# Fitting a nanobody to a Janibacter DUF6318 protein

A single histidine sits among the strands of the site considered here, on a DUF6318 family protein from Janibacter. The binder is a nanobody. All structures and binding outcomes below are computed, not measured.

Target: MPSDLPEAAREETKEGAAAFGKYYFIQFGEATRTGDTSTIEMLDSADCPVCRDGVENINEDTQKGWTRSKNPYSVTDVQATKRPDEGFKVSMQVKVAAHKRLDSKGQSNGNIKATRYTLTEHVVWVGGKWQIPDWIAT

Starting nanobody: QVQLVESGGGLVQSGDSLRLSCTASGRKSILSLLGWYRQAPGKRRELVADIMYSGYADYADSVKGRFTISRDNTKDTVYLQMNSLKPEDTAVYYCNAFDSFKPKQYWGKGTQVTVSS

Predicted starting complex, target first:
Amino acid sequence: MPSDLPEAAREETKEGAAAFGKYYFIQFGEATRTGDTSTIEMLDSADCPVCRDGVENINEDTQKGWTRSKNPYSVTDVQATKRPDEGFKVSMQVKVAAHKRLDSKGQSNGNIKATRYTLTEHVVWVGGKWQIPDWIAT
Amino acid sequence: QVQLVESGGGLVQSGDSLRLSCTASGRKSILSLLGWYRQAPGKRRELVADIMYSGYADYADSVKGRFTISRDNTKDTVYLQMNSLKPEDTAVYYCNAFDSFKPKQYWGKGTQVTVSS
Repeated sequence: MPSDLPEAAREETKEGAAAFGKYYFIQFGEATRTGDTSTIEMLDSADCPVCRDGVENINEDTQKGWTRSKNPYSVTDVQATKRPDEGFKVSMQVKVAAHKRLDSKGQSNGNIKATRYTLTEHVVWVGGKWQIPDWIAT
Repeated sequence: QVQLVESGGGLVQSGDSLRLSCTASGRKSILSLLGWYRQAPGKRRELVADIMYSGYADYADSVKGRFTISRDNTKDTVYLQMNSLKPEDTAVYYCNAFDSFKPKQYWGKGTQVTVSS
């Protein structure tokens, strides 16, 4: 697990699920900024197709040499509830700050408009750690 | 770029069943949430049911126990099995999708369901 993982996220609790879900998505934003997907791939489930699709979308930009001018994601209202089947539903309000796409020479080649959405993650405790088998943005 | 095409609507009698299908084409990302909305004359469009890529489904209270949503991820298709149909289920039913990368919605053109008494 990454050294900066919040202490709450190291425990199998509702608060731990919320802390992990938030941490995962902020790391997804950092991967979007830099093109380095190693952290989010360490955190996701082997059987999370939407996670792999997210990694692939980042990699498409990376193949073109494209990065982002900052990690544009901030979150509020992080809440975890126990699911009827397994683990937790973790919801949060995501704000995407306006920012720039950068080409391989560090020059702007596009503006990304500010936006907002709700992120909902399925977070499960397996083998002493959290995993994310699924998520949606609405 | 994503196009949603519904089928399976029609005219049926109270108590009958119908199965709606909606197939997506042109996606570049996984469609993380697929769903059905409906709009009756003079009413607002309302959620009927939706289903996550994983299969986790939610339903409007008015259809719980009568309708079942499912999806086939290999065909990018969502289904709505509608049992014990009532005249108040009469509406245009719209397919809806969100992609996995960003919250962009896509809508189908709708399919008419008419339930006579």

Numbering runs sequentially along each chain, without an antibody scheme. Each mutant is compared with the incumbent, the best design so far.

## S54N

Binder Ser54, in the CDR2 loop, becomes asparagine. The starting design has no reliable placement on the target, so its contacts are unknown. Is this mutant a worse binder than the incumbent?

Result: Yes, it is predicted to bind worse, and Ser54 stays. The mutant cannot be placed either, so no contacts explain the decline.

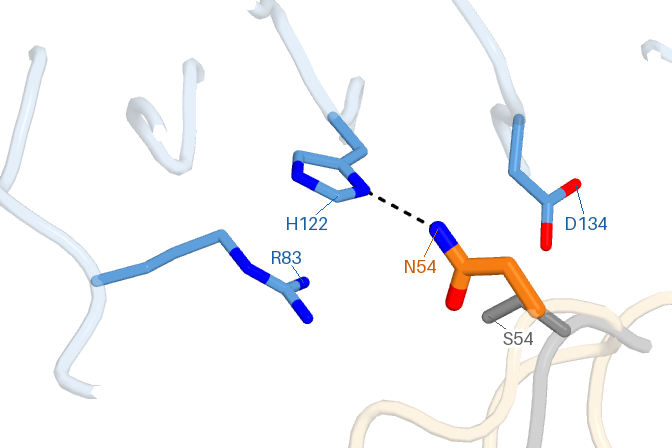
S54N, with the old side chain gray, the new one orange, and target Arg83, His122 and Asp134 blue. The close-ups each come from a single predicted structure, whose polar contacts are dashed; a bond that most other predictions lack is treated as absent in the text.

## Y53R

Binder Tyr53 in CDR2, also without known partners, becomes positively charged arginine. Would this mutant be preferred for engaging the target?

Result: No, the incumbent is predicted to bind better and remains. Neither design docks convincingly, leaving the cause open.

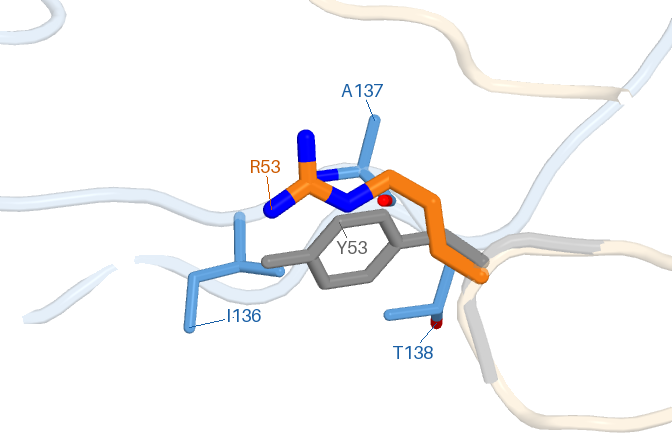
Y53R near target Ile136, Ala137 and Thr138, with the old binder laid onto the new pose.

## Y56L

Binder Tyr56, another CDR2 residue with unknown contacts, trades its ring for leucine's smaller aliphatic chain. Is the binder improved?

Result: It appears so, by a large predicted margin, and Y56L is carried forward. A defined pose emerges, with Leu56 against target Arg83, Glu86, Lys89 and His122. Long charged side chains have nonpolar stems, and leucine probably fits among these better than tyrosine.

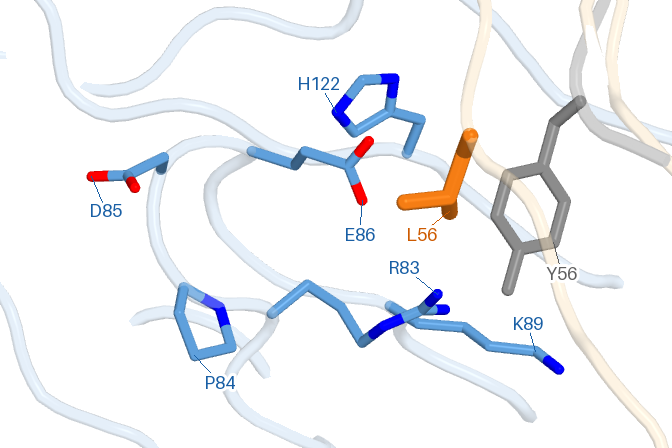
Y56L among target Arg83, Glu86, Lys89 and His122.

## A57T

Binder Ala57 in CDR2, which makes a backbone hydrogen bond to target Arg83, becomes threonine. Is this replacement affinity-enhancing, affinity-reducing or affinity-neutral?

Result: Affinity-neutral in the prediction, so Ala57 stays. Thr57 makes the same bond, and its hydroxyl apparently adds nothing here.

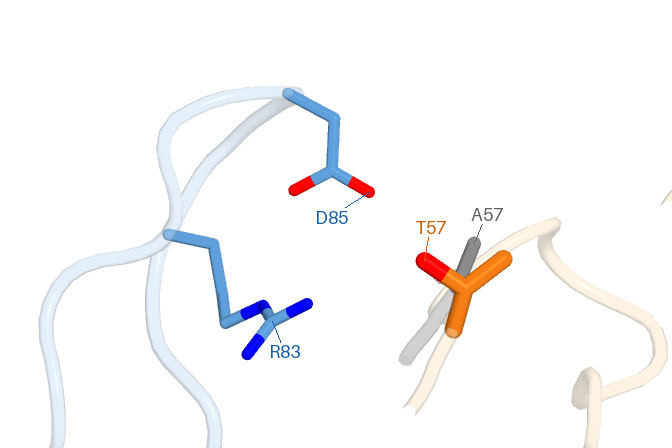
A57T beside target Arg83 and Asp85.

## Y53K, D58I and F98N

Binder Tyr53 touches target Pro49 and makes a backbone hydrogen bond to Asp134. Binder Asp58 forms salt bridges with target Arg83 and Lys89, while CDR3's Phe98 lies against target Ala137 and Thr138. With lysine, isoleucine and asparagine in their respective places, should we expect improvement?

Result: No, expect a steep decline. The mutant has no dependable pose and is dropped. Losing the charge pairs or either ring could be responsible.

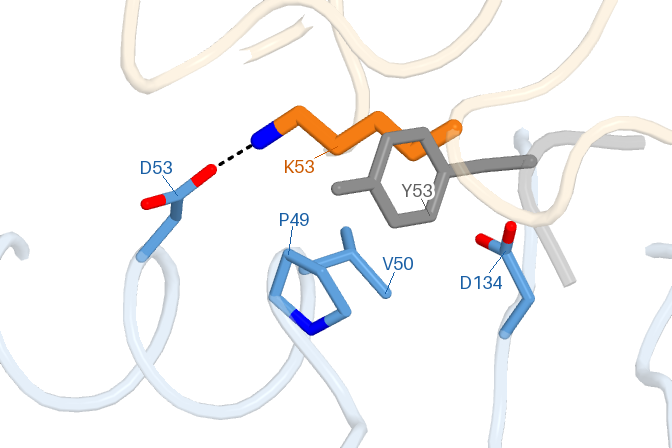
Y53K with target Pro49, Val50, Asp53 and Asp134.

## M52R, Y53L and L56R

In CDR2, Met52 rests on target Asp134, Trp135 and Ile136, and Leu56 on target Arg83, Glu86, Lys89 and His122. Both become arginine, while binder Tyr53, beside target Pro49, becomes leucine. Does this make a worse binder?

Result: Yes, predicted binding is far worse, with no clear pose, and the incumbent stands. Arginine may be repelled near target Arg83 and Lys89, though no replacement is isolated.

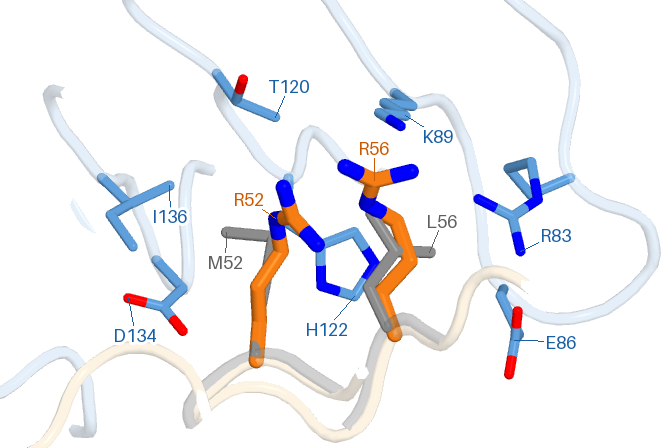
M52R and L56R laid onto the earlier pose, near target Arg83, Lys89, His122, Asp134 and Ile136.

## S100Q

Binder Ser100 in CDR3 hydrogen-bonds to the backbone of target Ala137. Would a mutant with the longer glutamine be preferred?

Result: Yes, it is predicted to bind better and becomes the incumbent. Gln100 hydrogen-bonds to target Tyr117 and lies against Tyr117, Trp135 and Ala137, suggesting that extra reach helps.

The pose also shifts. Binder Arg27 and Lys28 gain salt bridges with target Glu60 and Asp53, respectively. Binder Ser32 and Leu33 leave target Ile136, and binder Ser54 loses its hydrogen bond to target His122.

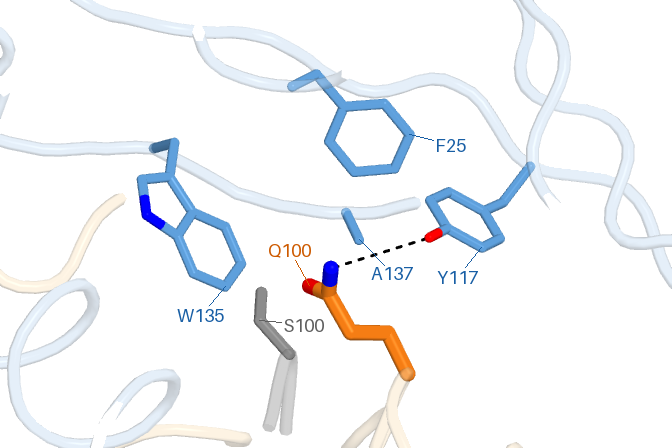
S100Q near target Phe25, Tyr117, Trp135 and Ala137, with the old binder laid onto the new pose.

## L34Q, F98Y and P103N

Leu34 in CDR1 touches target Ile136 and Thr138. In CDR3, Phe98 now meets target Tyr117 and Ala137, and Pro103 meets target Thr115. Is the binder improved by making them glutamine, tyrosine and asparagine, respectively?

Result: It appears so; predicted binding improves, and all three are kept. Tyr98 settles on target Ile136 and Thr138, while Gln34 and Asn103 have no lasting target partners.

The pose moves again, losing the salt bridges of binder Arg27 and Lys28. Binder Ile30 reaches target Pro49, and binder Ser32 and Leu33 return to target Ile136. This packing may outweigh the lost charge pairs, but the credit belongs to the replacements as a group.

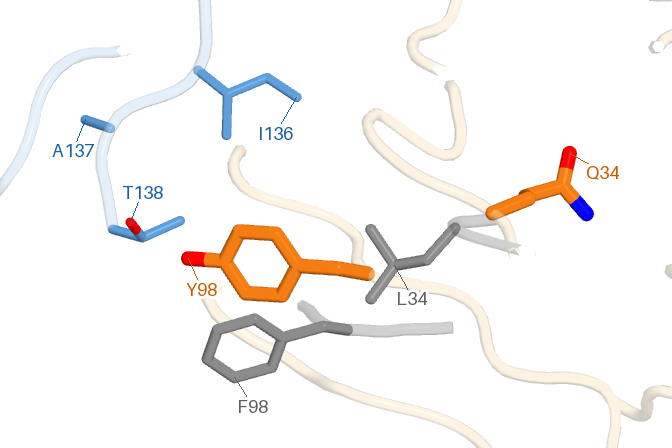
F98Y and L34Q near target Ile136, Ala137 and Thr138, with the old binder laid onto the new pose.

## A57T and K102E

Binder Ala57, now only grazing target Arg83, becomes threonine. Lys102 in CDR3, without a consistent target contact, becomes glutamate. Does the pair enhance affinity, reduce it or leave it unchanged?

Result: It is predicted to enhance affinity, and both replacements are kept. Thr57 makes backbone hydrogen bonds to target Arg83 and Glu86, plus a further hydrogen bond and packing with Glu86. Glu102 finds no regular partner.

Threonine was neutral earlier, so the shifted pose may now favor it. The charge reversal could also contribute.

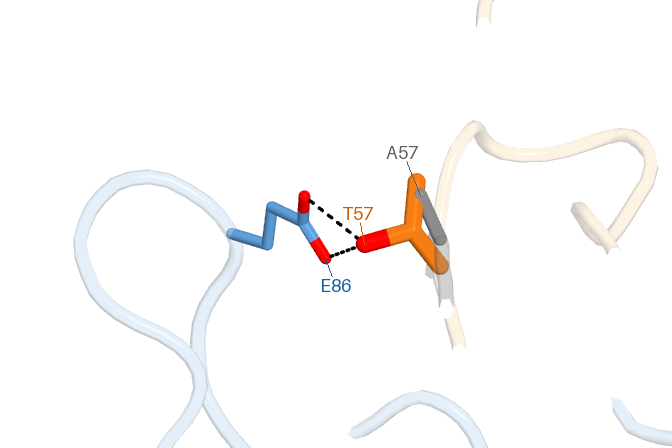
A57T beside target Glu86.

## G55R, L56F and D58E

In CDR2, Gly55 brushes target Glu86, Leu56 nestles against target Arg83, Lys89 and His122, and Asp58 pairs with the same arginine and lysine. If they become arginine, phenylalanine and glutamate, respectively, should we expect improvement?

Result: No, expect a large decline. The mutant lacks a trustworthy pose and is discarded. All three residues grow, so crowding is plausible, although position 58 keeps its charge.

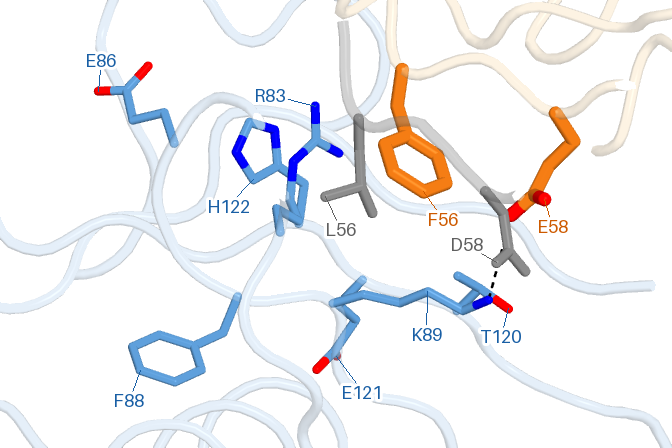
L56F and D58E among target Arg83, Glu86, Lys89 and His122.

## L56P

Binder Leu56, against target Arg83, Lys89 and His122, becomes proline. Is this a worse binder than the incumbent?

Result: Yes, far worse in the prediction, so leucine stays. Pro56 touches target Arg83 and His122 but not Lys89. Binder Thr57 loses its hydrogen bonds to target Arg83 and Glu86, gaining a backbone bond to Lys89, and binder Met52 picks up target Thr120. Proline's constrained backbone probably distorts the loop.

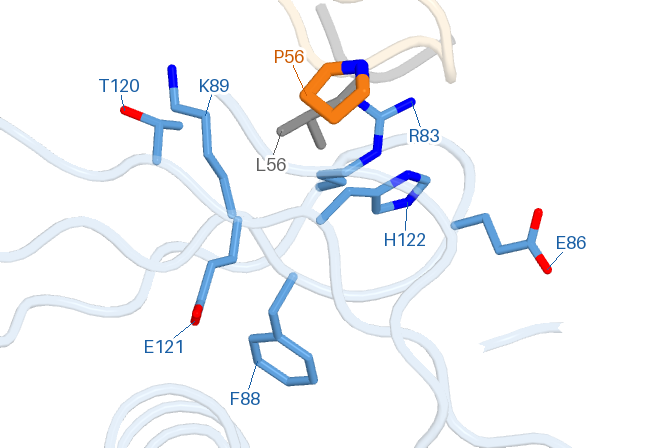
L56P with target Arg83, Glu86, Lys89, Thr120 and His122.

## S54F, L56I and Y98K

Binder Ser54, hydrogen-bonded to target His122 and Asp134, becomes phenylalanine. Binder Leu56, against target Arg83, Lys89 and His122, becomes isoleucine. Binder Tyr98, on target Ile136 and Thr138, becomes lysine. Would this mutant be preferred?

Result: No, the incumbent is predicted to bind far better and remains. The mutant cannot be placed reliably. A bulky ring may not fit serine's polar niche, though the other replacements could matter as much.

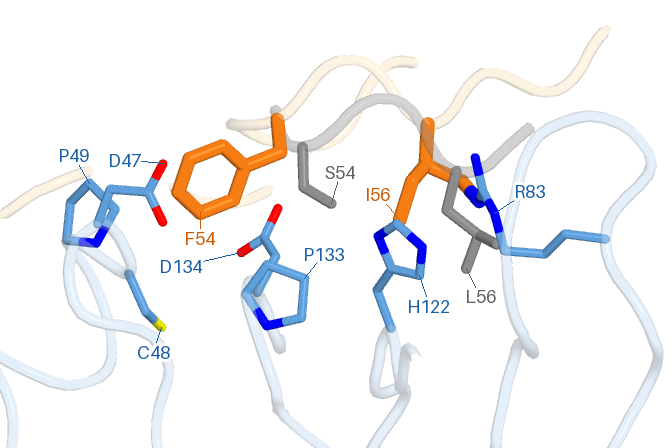
S54F and L56I near target Pro49, Arg83, His122, Pro133 and Asp134.

## L56V

Binder Leu56, still touching target Arg83, Lys89 and His122, becomes the shorter valine. Is the binder improved?

Result: It appears not; predicted binding worsens sharply, and leucine stays. Val56 keeps the same partners, and binder Met52 gains target Thr120. However, binder Thr57 loses its backbone bonds to target Arg83 and Glu86, and binder Ser54 leaves target Pro133. Valine branches closer to the backbone and may reach those partners only by displacing its neighbors.

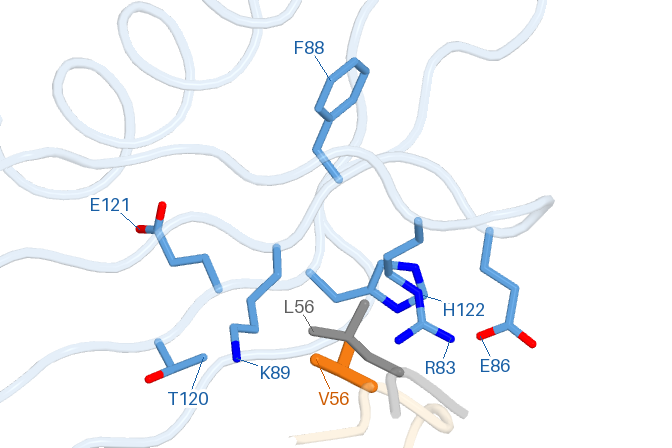
L56V with target Arg83, Glu86, Lys89, Thr120 and His122.

## S54G

Binder Ser54 touches target Pro133 and hydrogen-bonds to target His122 and Asp134. Glycine removes its side chain. Is this affinity-enhancing, affinity-reducing or affinity-neutral?

Result: Strongly affinity-reducing in the prediction, with no settled pose, so serine stays. The hydroxyl probably anchors CDR2, and glycine may also loosen the loop.

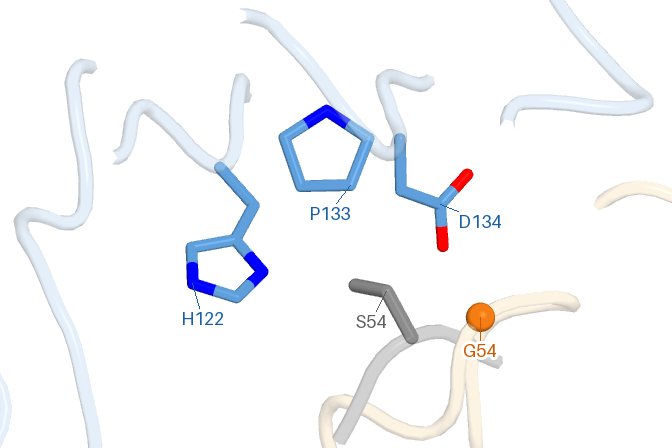
S54G beside target His122, Pro133 and Asp134.

## S32I and G55V

Ser32 in CDR1, against target Ile136, becomes isoleucine. Binder Gly55, just reaching target Glu86, becomes valine. Should we expect the binder to improve?

Result: No, expect a severe decline. No credible pose remains, and the incumbent stands. Either larger side chain could crowd the interface, or CDR2 may need glycine's backbone freedom.

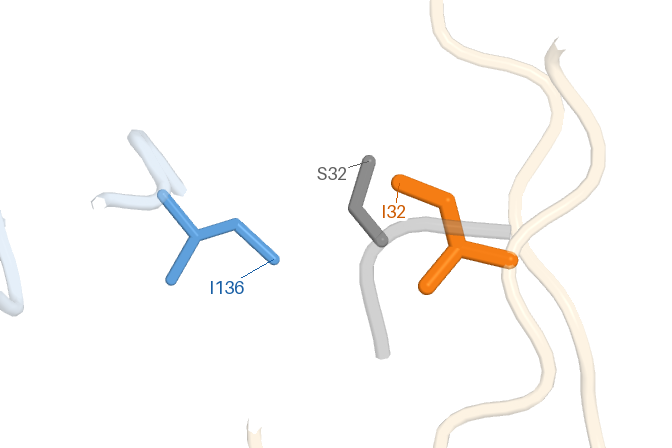
S32I laid onto the earlier pose, beside target Ile136.

## What this target wants

The best design carries L34Q, Y56L, A57T, F98Y, S100Q, K102E and P103N. Its interface is confidently modelled, and it is predicted to bind far better than the start.

Final nanobody: QVQLVESGGGLVQSGDSLRLSCTASGRKSILSLQGWYRQAPGKRRELVADIMYSGLTDYADSVKGRFTISRDNTKDTVYLQMNSLKPEDTAVYYCNAYDQFENKQYWGKGTQVTVSS

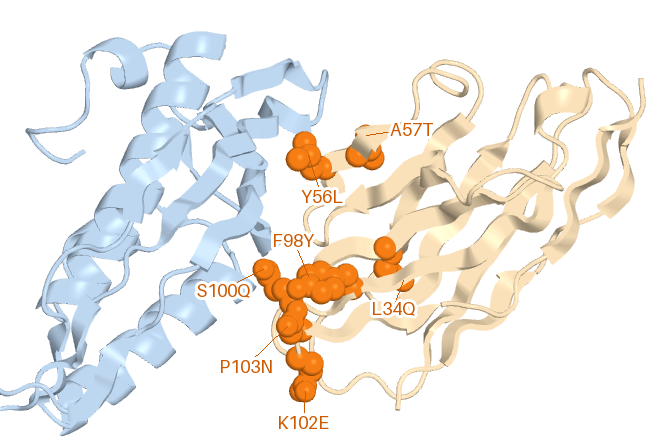
The final complex, with the target pale blue, the binder pale orange and side chains that differ from the start as orange spheres.

The predictions favor an interface centered on CDR2. The clearest preferences are leucine at binder position 56, against target Arg83, Lys89 and His122, and small, polar serine at 54, bonded to target His122 and Asp134. Around them, binder Thr57 hydrogen-bonds to target Glu86, and acidic binder Asp58 pairs with target Arg83 and Lys89.

Nonpolar packing and backbone bonds complete the modelled interface. Binder Ser32, Leu33, Met52 and Tyr98 gather around target Ile136, binder Ile30 and Tyr53 cover target Pro49, and binder Phe101 meets target Val50 and Asp53. Glutamine is favored over serine at binder position 100, where it ends up bonding to the backbone of target Trp135 and Ala137.

The predictions disfavor tyrosine, proline or valine at binder position 56, glycine at 54 and, in the starting design, asparagine at 54 or arginine at 53. Added bulk or positive charge elsewhere in CDR2 also looks risky, though that evidence comes from combined replacements.